# Nanobody substitutions against an MmpS family membrane protein

The target was an MmpS family membrane protein from Streptomyces uncialis, possibly just one domain of it.

Target sequence: MPTAEVTYVVTGRGTAEITYRPEGGTGAATVVREAALPWRKSIRLPVGKSPTVAVVLGESGGRAACTVAVRGEHVQRATATGSYGRATCGGERLG

Starting nanobody, numbered sequentially along the chain: EVQLVESGGGVVQPGGSLRLSCVASRIIDDDDVFAWYRQTPGNQRDWLATILIVDFAKYADSVKGRFTVSRDNAKNTVYLQMNSLRPEDTALYYCRDLVGNYWGQGTLVTVSS

Here is the predicted structure of the unmutated complex.
Amino acid sequence: MPTAEVTYVVTGRGTAEITYRPEGGTGAATVVREAALPWRKSIRLPVGKSPTVAVVLGESGGRAACTVAVRGEHVQRATATGSYGRATCGGERLG
Amino acid sequence: EVQLVESGGGVVQPGGSLRLSCVASRIIDDDDVFAWYRQTPGNQRDWLATILIVDFAKYADSVKGRFTVSRDNAKNTVYLQMNSLRPEDTALYYCRDLVGNYWGQGTLVTVSS
Repeated sequence: MPTAEVTYVVTGRGTAEITYRPEGGTGAATVVREAALPWRKSIRLPVGKSPTVAVVLGESGGRAACTVAVRGEHVQRATATGSYGRATCGGERLG
Repeated sequence: EVQLVESGGGVVQPGGSLRLSCVASRIIDDDDVFAWYRQTPGNQRDWLATILIVDFAKYADSVKGRFTVSRDNAKNTVYLQMNSLRPEDTALYYCRDLVGNYWGQGTLVTVSS
């Protein structure tokens, strides 16, 4: 099965909870409870899977942004703000 | 809206180096994602490199090890350092704001003897 490189980036200050579709795209999403920001992870996903990364801020809030880059080029971004703010970045199934 | 202006193109011999600059019309930060592309006549623009945050970038295989993208957010500028240039690197080079989908006008690089 062909695969593509997918990069997740979360920018911001402090820490956040990050959930992402892991290497290979199998099984449950991976959760990082107190990820230090900025945070990054590159994985390989099979063609036909959809990349996803989500960020959730704590009670103190702030601002963070998630980014998904497929093959380094195709980028999607969303922003989380405020107490328990959340954002999810993902894309269409890889082609 | 952002305007992007590329510069630094020119004529260089094979094996030479050039540094391209891309100046944005607004203050940029790590929430902004920029890329470099190049285009030869009659072809689509080819992706070369993306700078995701300071010191974190992705490259096309064709330029990996020879080209380095970087950013100086304080100067609203993205750079492309091109080393070990080859005749096939001759093209019009563009920077692009990948989030907002804005393109610069391009700067021409010619690699020839």

All structures and outcomes here were predicted by a model, and none was measured in the lab.

## The CDR loops and the target's strands

Step 1, Asp31Leu + Phe56Trp + Leu98Arg, made predicted affinity fall sharply from the starting design, and the model could not place the variant reliably. In CDR1, Asp31 had formed a salt bridge with target Arg63 and a hydrogen bond to target Thr11, neither possible for a leucine side chain. Phe56 in CDR2 had covered target Thr7, Val9 and Arg40, and Leu98 in CDR3 had touched target Val75. Lost charge pairing, extra bulk or a charge beside valine could each have been responsible.

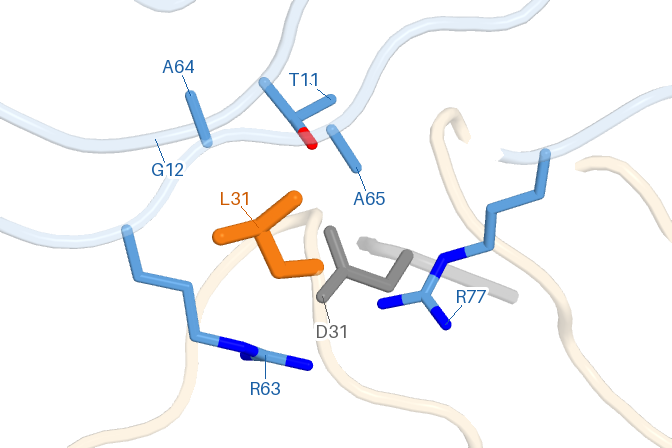
Asp31Leu near target Thr11, Arg63 and Arg77, with the old side chain gray, the new one orange and target residues blue. In every panel, a dashed line is a polar contact in that particular model; only those that persist from model to model count as bonds in the text.

In step 2, Asp32Gly + Leu52Asn + Lys58Asn was predicted to bind much more weakly, with no dependable docking. Asp32 had only grazed target Arg77, but Leu52 had rested on target Thr7 and Val9. Lys58 had paired with target Glu5 and hydrogen-bonded to target Ser42. The short, polar asparagines probably replaced neither leucine's hydrophobic surface nor lysine's reach and charge.

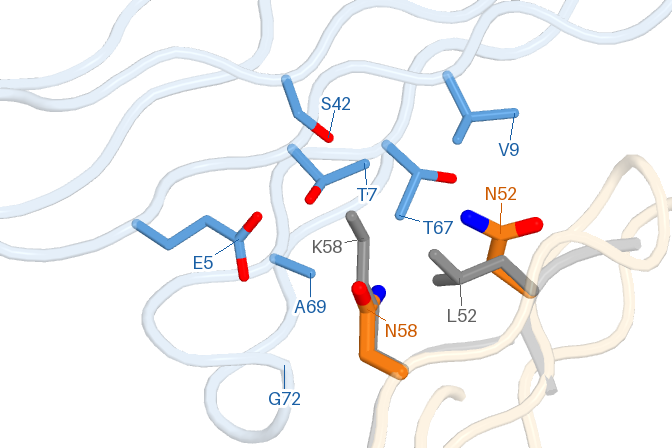
Lys58Asn and Leu52Asn overlaid on the earlier pose, near target Glu5, Thr7, Val9 and Ser42.

Ile53Gly, on its own in step 3, was predicted to be strongly deleterious. Ile53 had lain against Pro38 in a target loop, and without it the model found no convincing complex. Glycine has no side chain and loosens the backbone, which was probably costly when no other substitution made up for the contact.

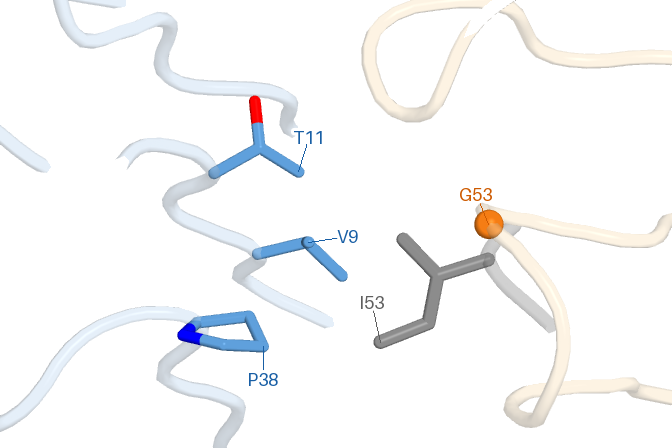
Ile53Gly superimposed on the earlier pose, with target Val9, Thr11 and Pro38.

Step 4 combined Leu52Phe + Val54Glu + Asn101Asp and was far less likely to bind, by the model. Of the original residues, only Leu52 had steady contacts, with target Thr7 and Val9. The variant gained a ring there and negative charge at the other two sites. Its placement was too uncertain to interpret, and the contacts did not identify the cause.

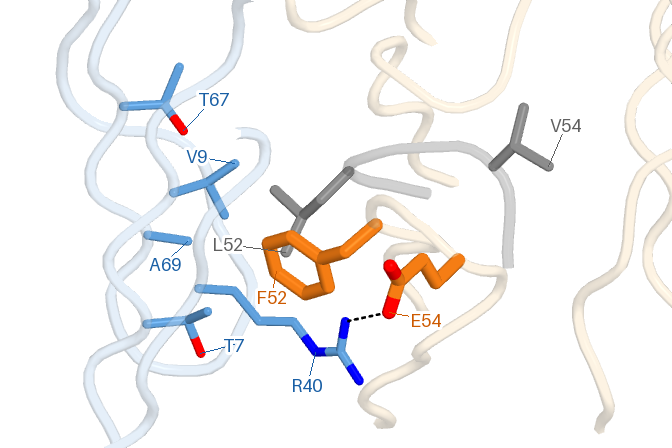
Leu52Phe and Val54Glu near target Thr7, Val9, Arg40, Thr67 and Ala69.

Predicted affinity dropped steeply with Thr50Ile in step 5. Thr50, in CDR2, had hydrogen-bonded to the backbone of Gly72 in a target loop, and the variant had no reliable binding mode. Isoleucine is branched like threonine but larger and without a hydroxyl, so it may have left that backbone group covered and unpaired.

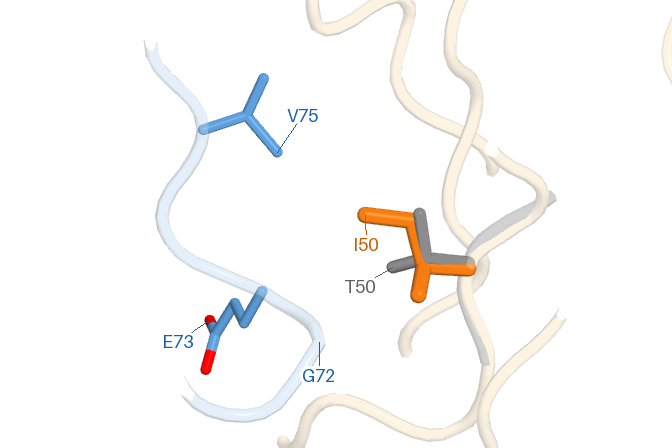
Thr50Ile overlaid on the earlier pose, beside target Gly72, Glu73 and Val75.

Step 6, Asp31Glu + Lys58Asn + Leu98Ile, was also predicted to bind far more weakly and could not be docked with confidence. Glutamate kept the charge that Asp31 had offered target Arg63, though on a longer arm, and isoleucine kept a hydrophobic group for target Val75. Lys58Asn again removed the partner of target Glu5, making it a suspect, but either conservative substitution could also have spoiled the fit.

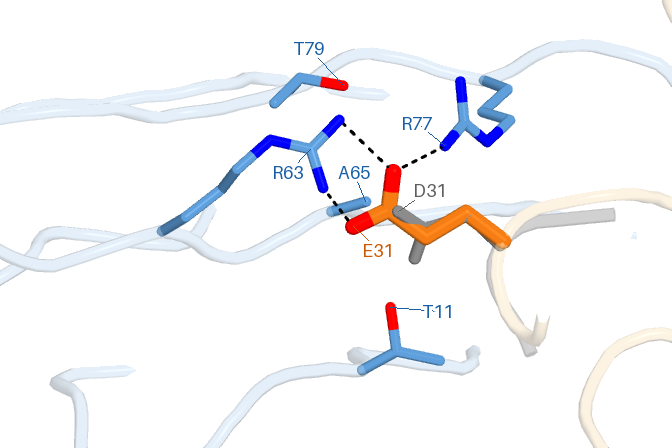
Asp31Glu with target Thr11, Arg63, Ala65, Arg77 and Thr79.

With Phe56Ser in step 7, the nanobody became much less likely to bind, by the model, and lost its well-defined position. The phenylalanine ring had spread across target Thr7, Val9 and Arg40. Arginine's long chain and flat tip make a useful surface for a ring, and small, polar serine presumably left most of this patch bare.

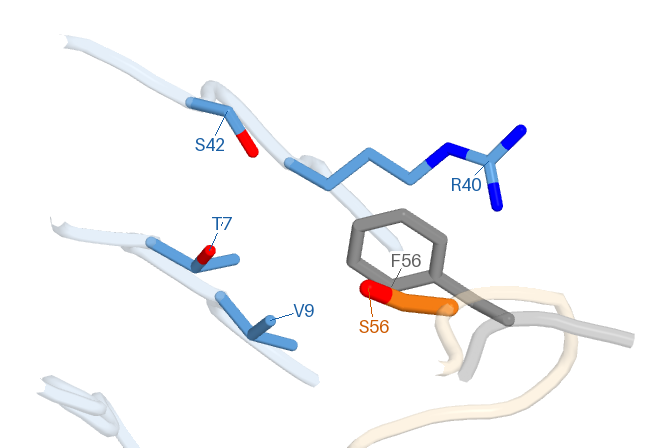
Phe56Ser superimposed on the earlier pose, facing target Thr7, Val9, Arg40 and Ser42.

The step 8 set, Asp32Gln + Ile53Tyr + Asp55Asn, was predicted to be highly deleterious, yielding no trustworthy complex. Asp32 and Asp55 had only brushed target Arg77 and Arg40, respectively, but neutral amides would give up any attraction to those positive charges. Tyrosine may also have been too bulky for the space where Ile53 had met target Pro38.

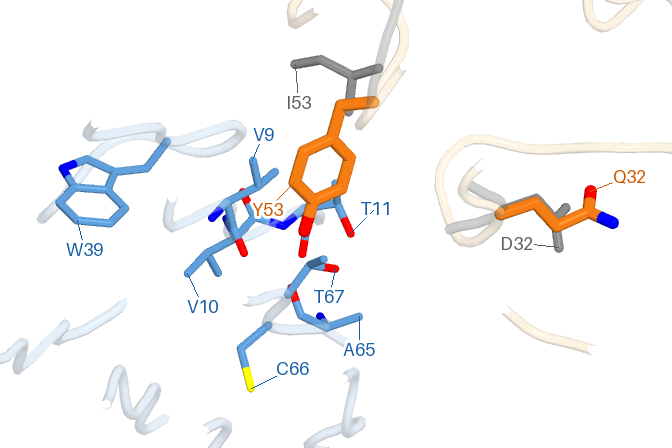
Ile53Tyr and Asp32Gln overlaid on the earlier pose, near target Val9, Thr11, Trp39 and Thr67.

In step 9, Val33Asn + Leu52Val + Val99Tyr caused a large fall in predicted affinity, again without a settled pose. Val33 had lightly touched target Thr67 and Val75, and Val99 had leaned on target Arg77. Shortening Leu52 plausibly weakened its contact with target Thr7 and Val9, although the added polarity at 33 or bulk at 99 could have mattered as much.

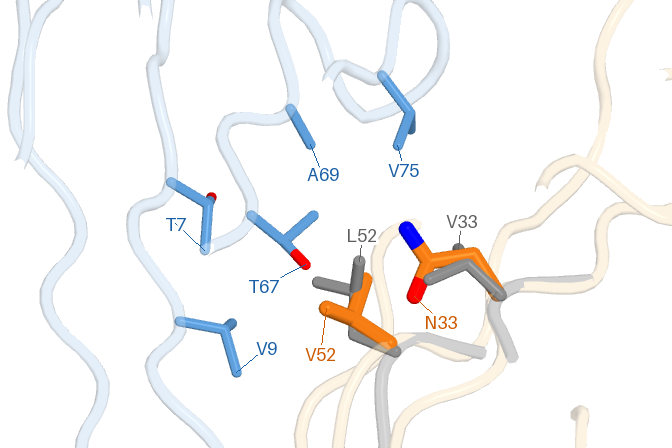
Leu52Val and Val33Asn superimposed on the earlier pose, with target Thr7, Val9, Thr67, Ala69 and Val75.

## CDR2 at target Val9 and Pro38

Step 10 introduced Leu52Phe + Ile53Gly + Val54Pro, and predicted affinity rose, making this the running best. Phe52 kept leucine's contacts with target Thr7 and Val9 and reached target Thr67 and Ala69 too. Gly53 only skimmed target Val9 and Thr11, while Pro54 took over the contact with target Pro38. Elsewhere, Asp31 settled against target Ala65 and Arg77, Asp32 gained a salt bridge with Arg77, and Lys58 stopped touching target Thr7 and Gly72.

Ile53Gly had fared badly alone, as had Leu52Phe in other company, so the substitutions probably depended on one another. Flexible glycine beside rigid proline may have reshaped the loop while keeping the target's proline covered.

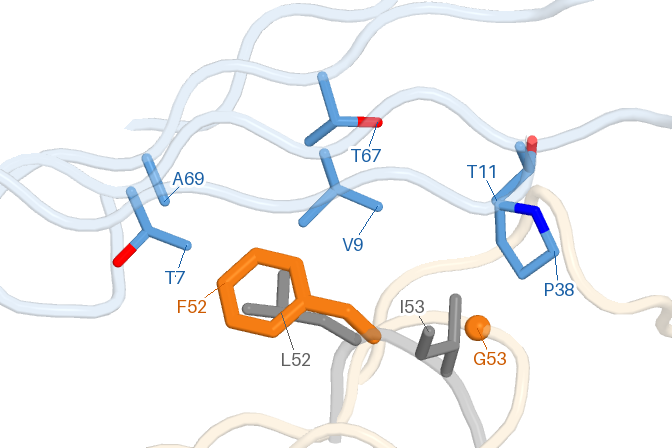
Leu52Phe and Ile53Gly with target Thr7, Val9, Thr11, Pro38, Thr67 and Ala69.

Phe52Trp, applied to that design in step 11, was predicted to bind much more weakly. Phe52 had fitted among target Thr7, Val9, Thr67 and Ala69, whereas the tryptophan variant had no credible placement. The larger double ring probably exceeded the room between the two proteins.

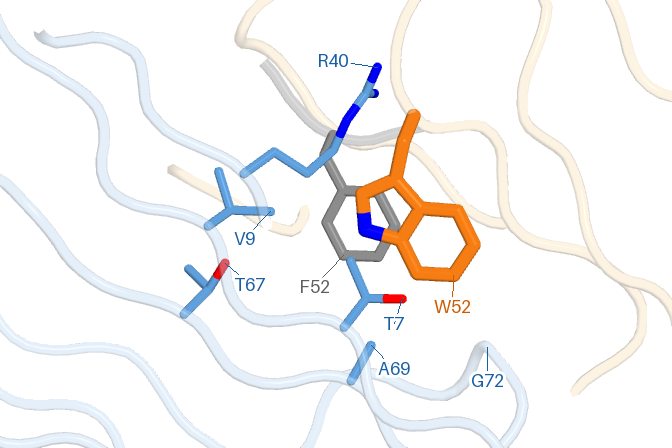
Phe52Trp near target Thr7, Val9, Thr67 and Ala69.

Step 12, Phe56Asp, was predicted to be severely deleterious and left the docking unresolved. Aspartate could in principle pair with target Arg40, but it gave up the ring that had also covered target Thr7 and Val9. As with serine, the result suggested that this site needed broad nonpolar contact.

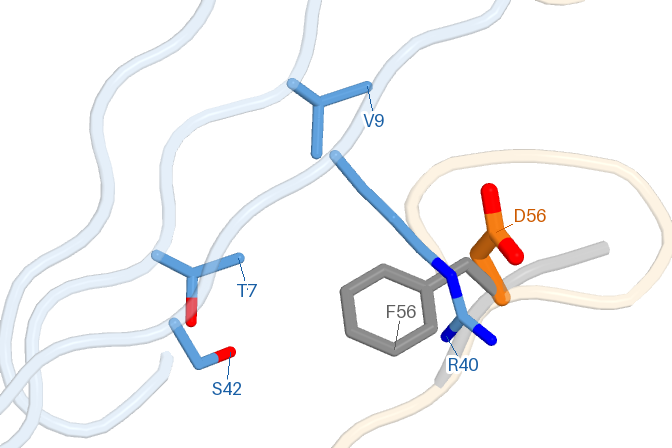
Phe56Asp overlaid on the earlier pose, facing target Thr7, Val9, Arg40 and Ser42.

## CDR1 and target Arg77

Predicted affinity rose with Asp29Leu in step 13, and it was carried into the running best. Neither side chain touched the target consistently. Nearby, Asp31 gained a salt bridge with target Arg77 and lost its hydrogen bond to target Thr11, while Lys58 lost some packing against target Glu5. Removing a charge from the acidic run in CDR1 may have changed how the loop sat, but direct contacts did not explain the gain.

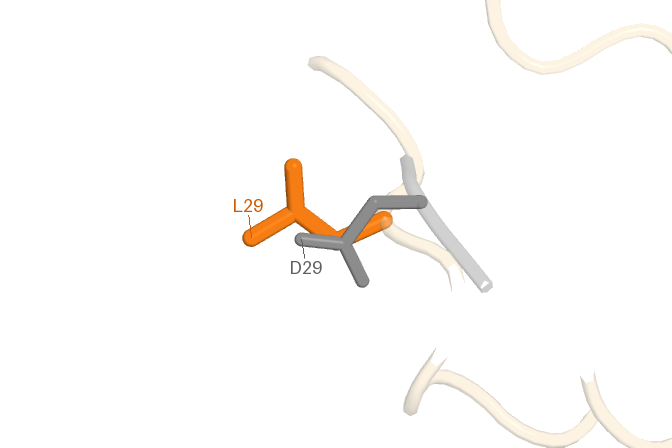
Asp29Leu, with no target residue near enough to be shown.

Step 14 tried Asp32Tyr, which was predicted to bind more weakly than the running best. Asp32 had formed a salt bridge with target Arg77, and tyrosine made only glancing contact with it. Aromatic rings can stack on arginine, but here the negative charge appeared more useful.

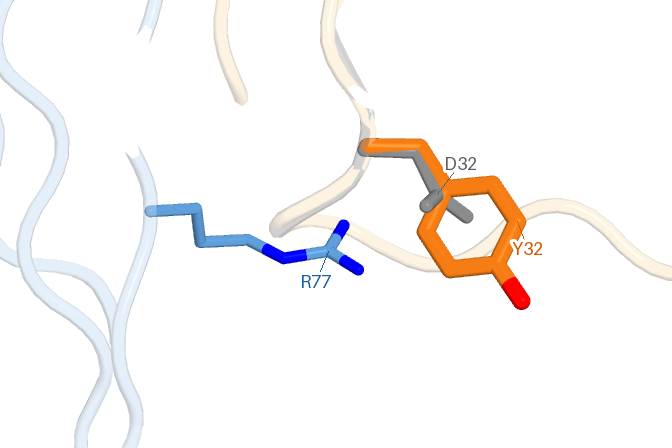
Asp32Tyr beside target Arg77.

## CDR2 and its neighbors, from target Thr7 to Gly72

Phe56Ile in step 15 lowered predicted affinity greatly. Isoleucine still touched target Val9 and Arg40 but no longer reached target Thr7. Hydrophobicity alone therefore seemed insufficient, and the flat, wide phenylalanine ring was probably needed to span the patch.

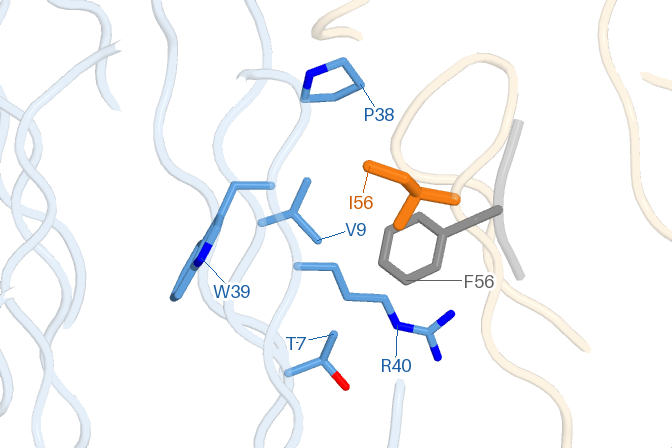
Phe56Ile with target Thr7, Val9, Pro38 and Arg40.

The step 16 variant, Gly53Trp + Phe56Arg + Val99Trp, was far less likely to bind, by the model, which gave it no firm pose. Tryptophans replaced a glycine lying next to target Val9 and Thr11 and a valine resting on target Arg77, so crowding was plausible. Arg56 also removed the ring and brought a positive charge toward target Arg40. These effects could not be separated.

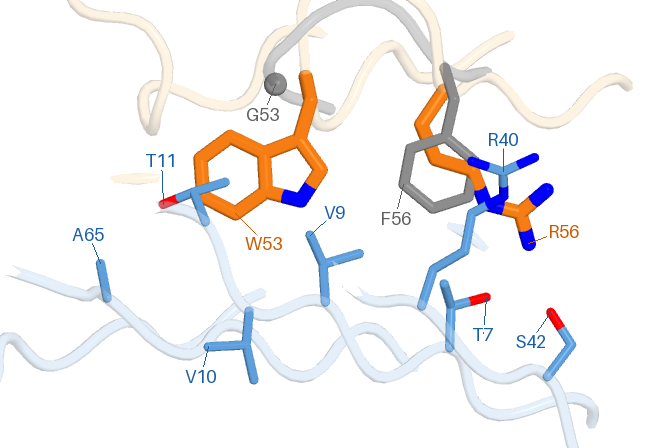
Phe56Arg and Gly53Trp superimposed on the earlier pose, near target Thr7, Val9, Thr11 and Arg40.

In step 17, Asp31Asn + Thr50Lys + Phe52Asn brought a steep fall in predicted affinity and no reliable complex. Asparagine at 31 lacked the charge that had paired with target Arg63 and Arg77. Lysine was a long substitute for the threonine bonded to target Gly72, and asparagine at 52 offered little to the patch around target Val9. Any of these might have been enough.

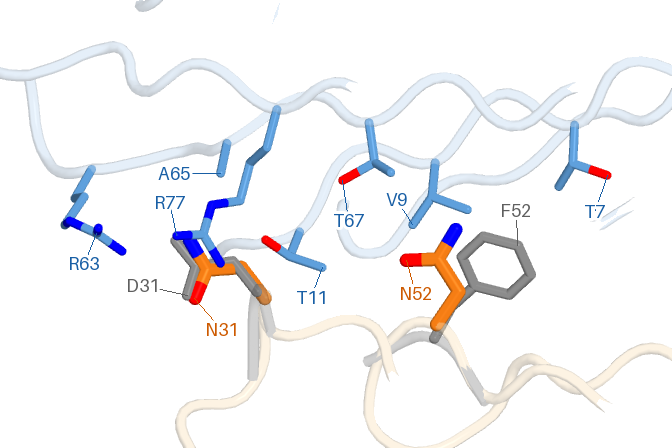
Asp31Asn and Phe52Asn overlaid on the earlier pose, with target Thr7, Val9, Arg63, Thr67 and Arg77.

Step 18, Asp32Gly + Thr50Ser + Lys58Ser, was predicted to be strongly deleterious, with the nanobody's position left uncertain. Serine at 50 retained a hydroxyl that might still have reached target Gly72. The other substitutions removed the charges paired with target Arg77 and Glu5, the likelier explanation, though Thr50Ser was never tested alone.

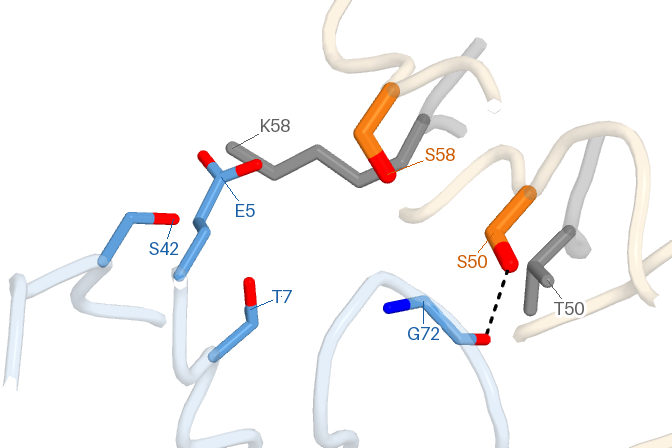
Lys58Ser and Thr50Ser near target Glu5, Thr7, Ser42 and Gly72.

Step 19 applied Thr50Ile to the running best, and the result was predicted to bind far more weakly. As in step 5, no convincing pose emerged once the hydroxyl bonded to the backbone of target Gly72 was gone. The same outcome in both backgrounds suggested that this site favored a small polar side chain.

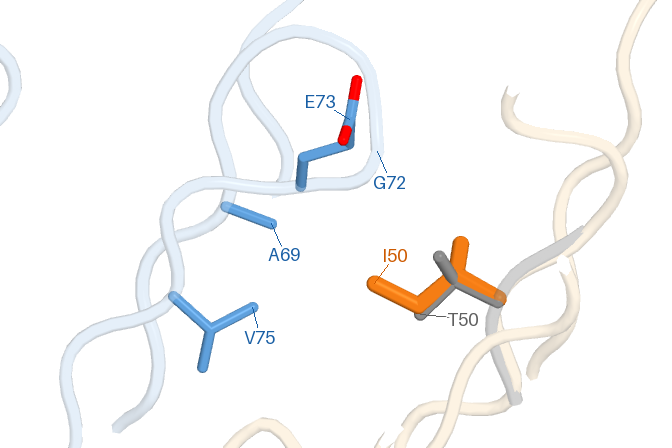
Thr50Ile superimposed on the earlier pose, beside target Ala69, Gly72, Glu73 and Val75.

## The whole interface

The best design overall came from step 13 and carried Asp29Leu + Leu52Phe + Ile53Gly + Val54Pro. It was predicted to bind much more tightly than the starting nanobody, with moderate confidence in the modelled interface.

Final sequence: EVQLVESGGGVVQPGGSLRLSCVASRIILDDDVFAWYRQTPGNQRDWLATIFGPDFAKYADSVKGRFTVSRDNAKNTVYLQMNSLRPEDTALYYCRDLVGNYWGQGTLVTVSS

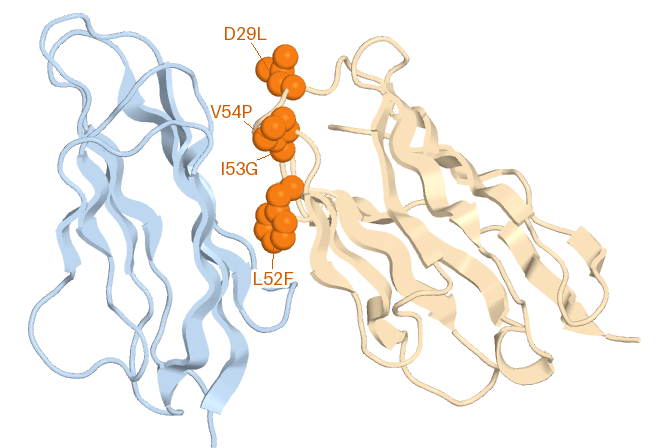
The final complex, with the target pale blue, the nanobody pale orange and side chains that differ from the start as orange spheres.

The predictions favored phenylalanines at binder positions 52 and 56, covering the target's strands around Thr7 and Val9. Phe52 extended to target Thr67 and Ala69, and Phe56 to target Arg40. Pro54 covered target Pro38, with glycine at 53 favored only together with Phe52 and Pro54. Leucine was preferred to aspartate at 29 despite making no steady contact.

Around this patch, the model favored matched polar partners: Asp31 for target Arg63 and Arg77, Asp32 for target Arg77, Lys58 for target Glu5 and Ser42, and Thr50 for the backbone of target Gly72. The evidence was more direct for positions 32 and 50, since 31 and 58 changed only in combinations. Binder Tyr37, Trp47 and Arg96 also met target Glu73 but were never varied, while Val33 and Leu98 touched target Val75 and Val99 touched target Arg77.

The clearest things to avoid, by these predictions, were tryptophan at 52, serine, aspartate or isoleucine at 56, isoleucine at 50, tyrosine at 32, and glycine at 53 with nothing else to cover the target's Pro38.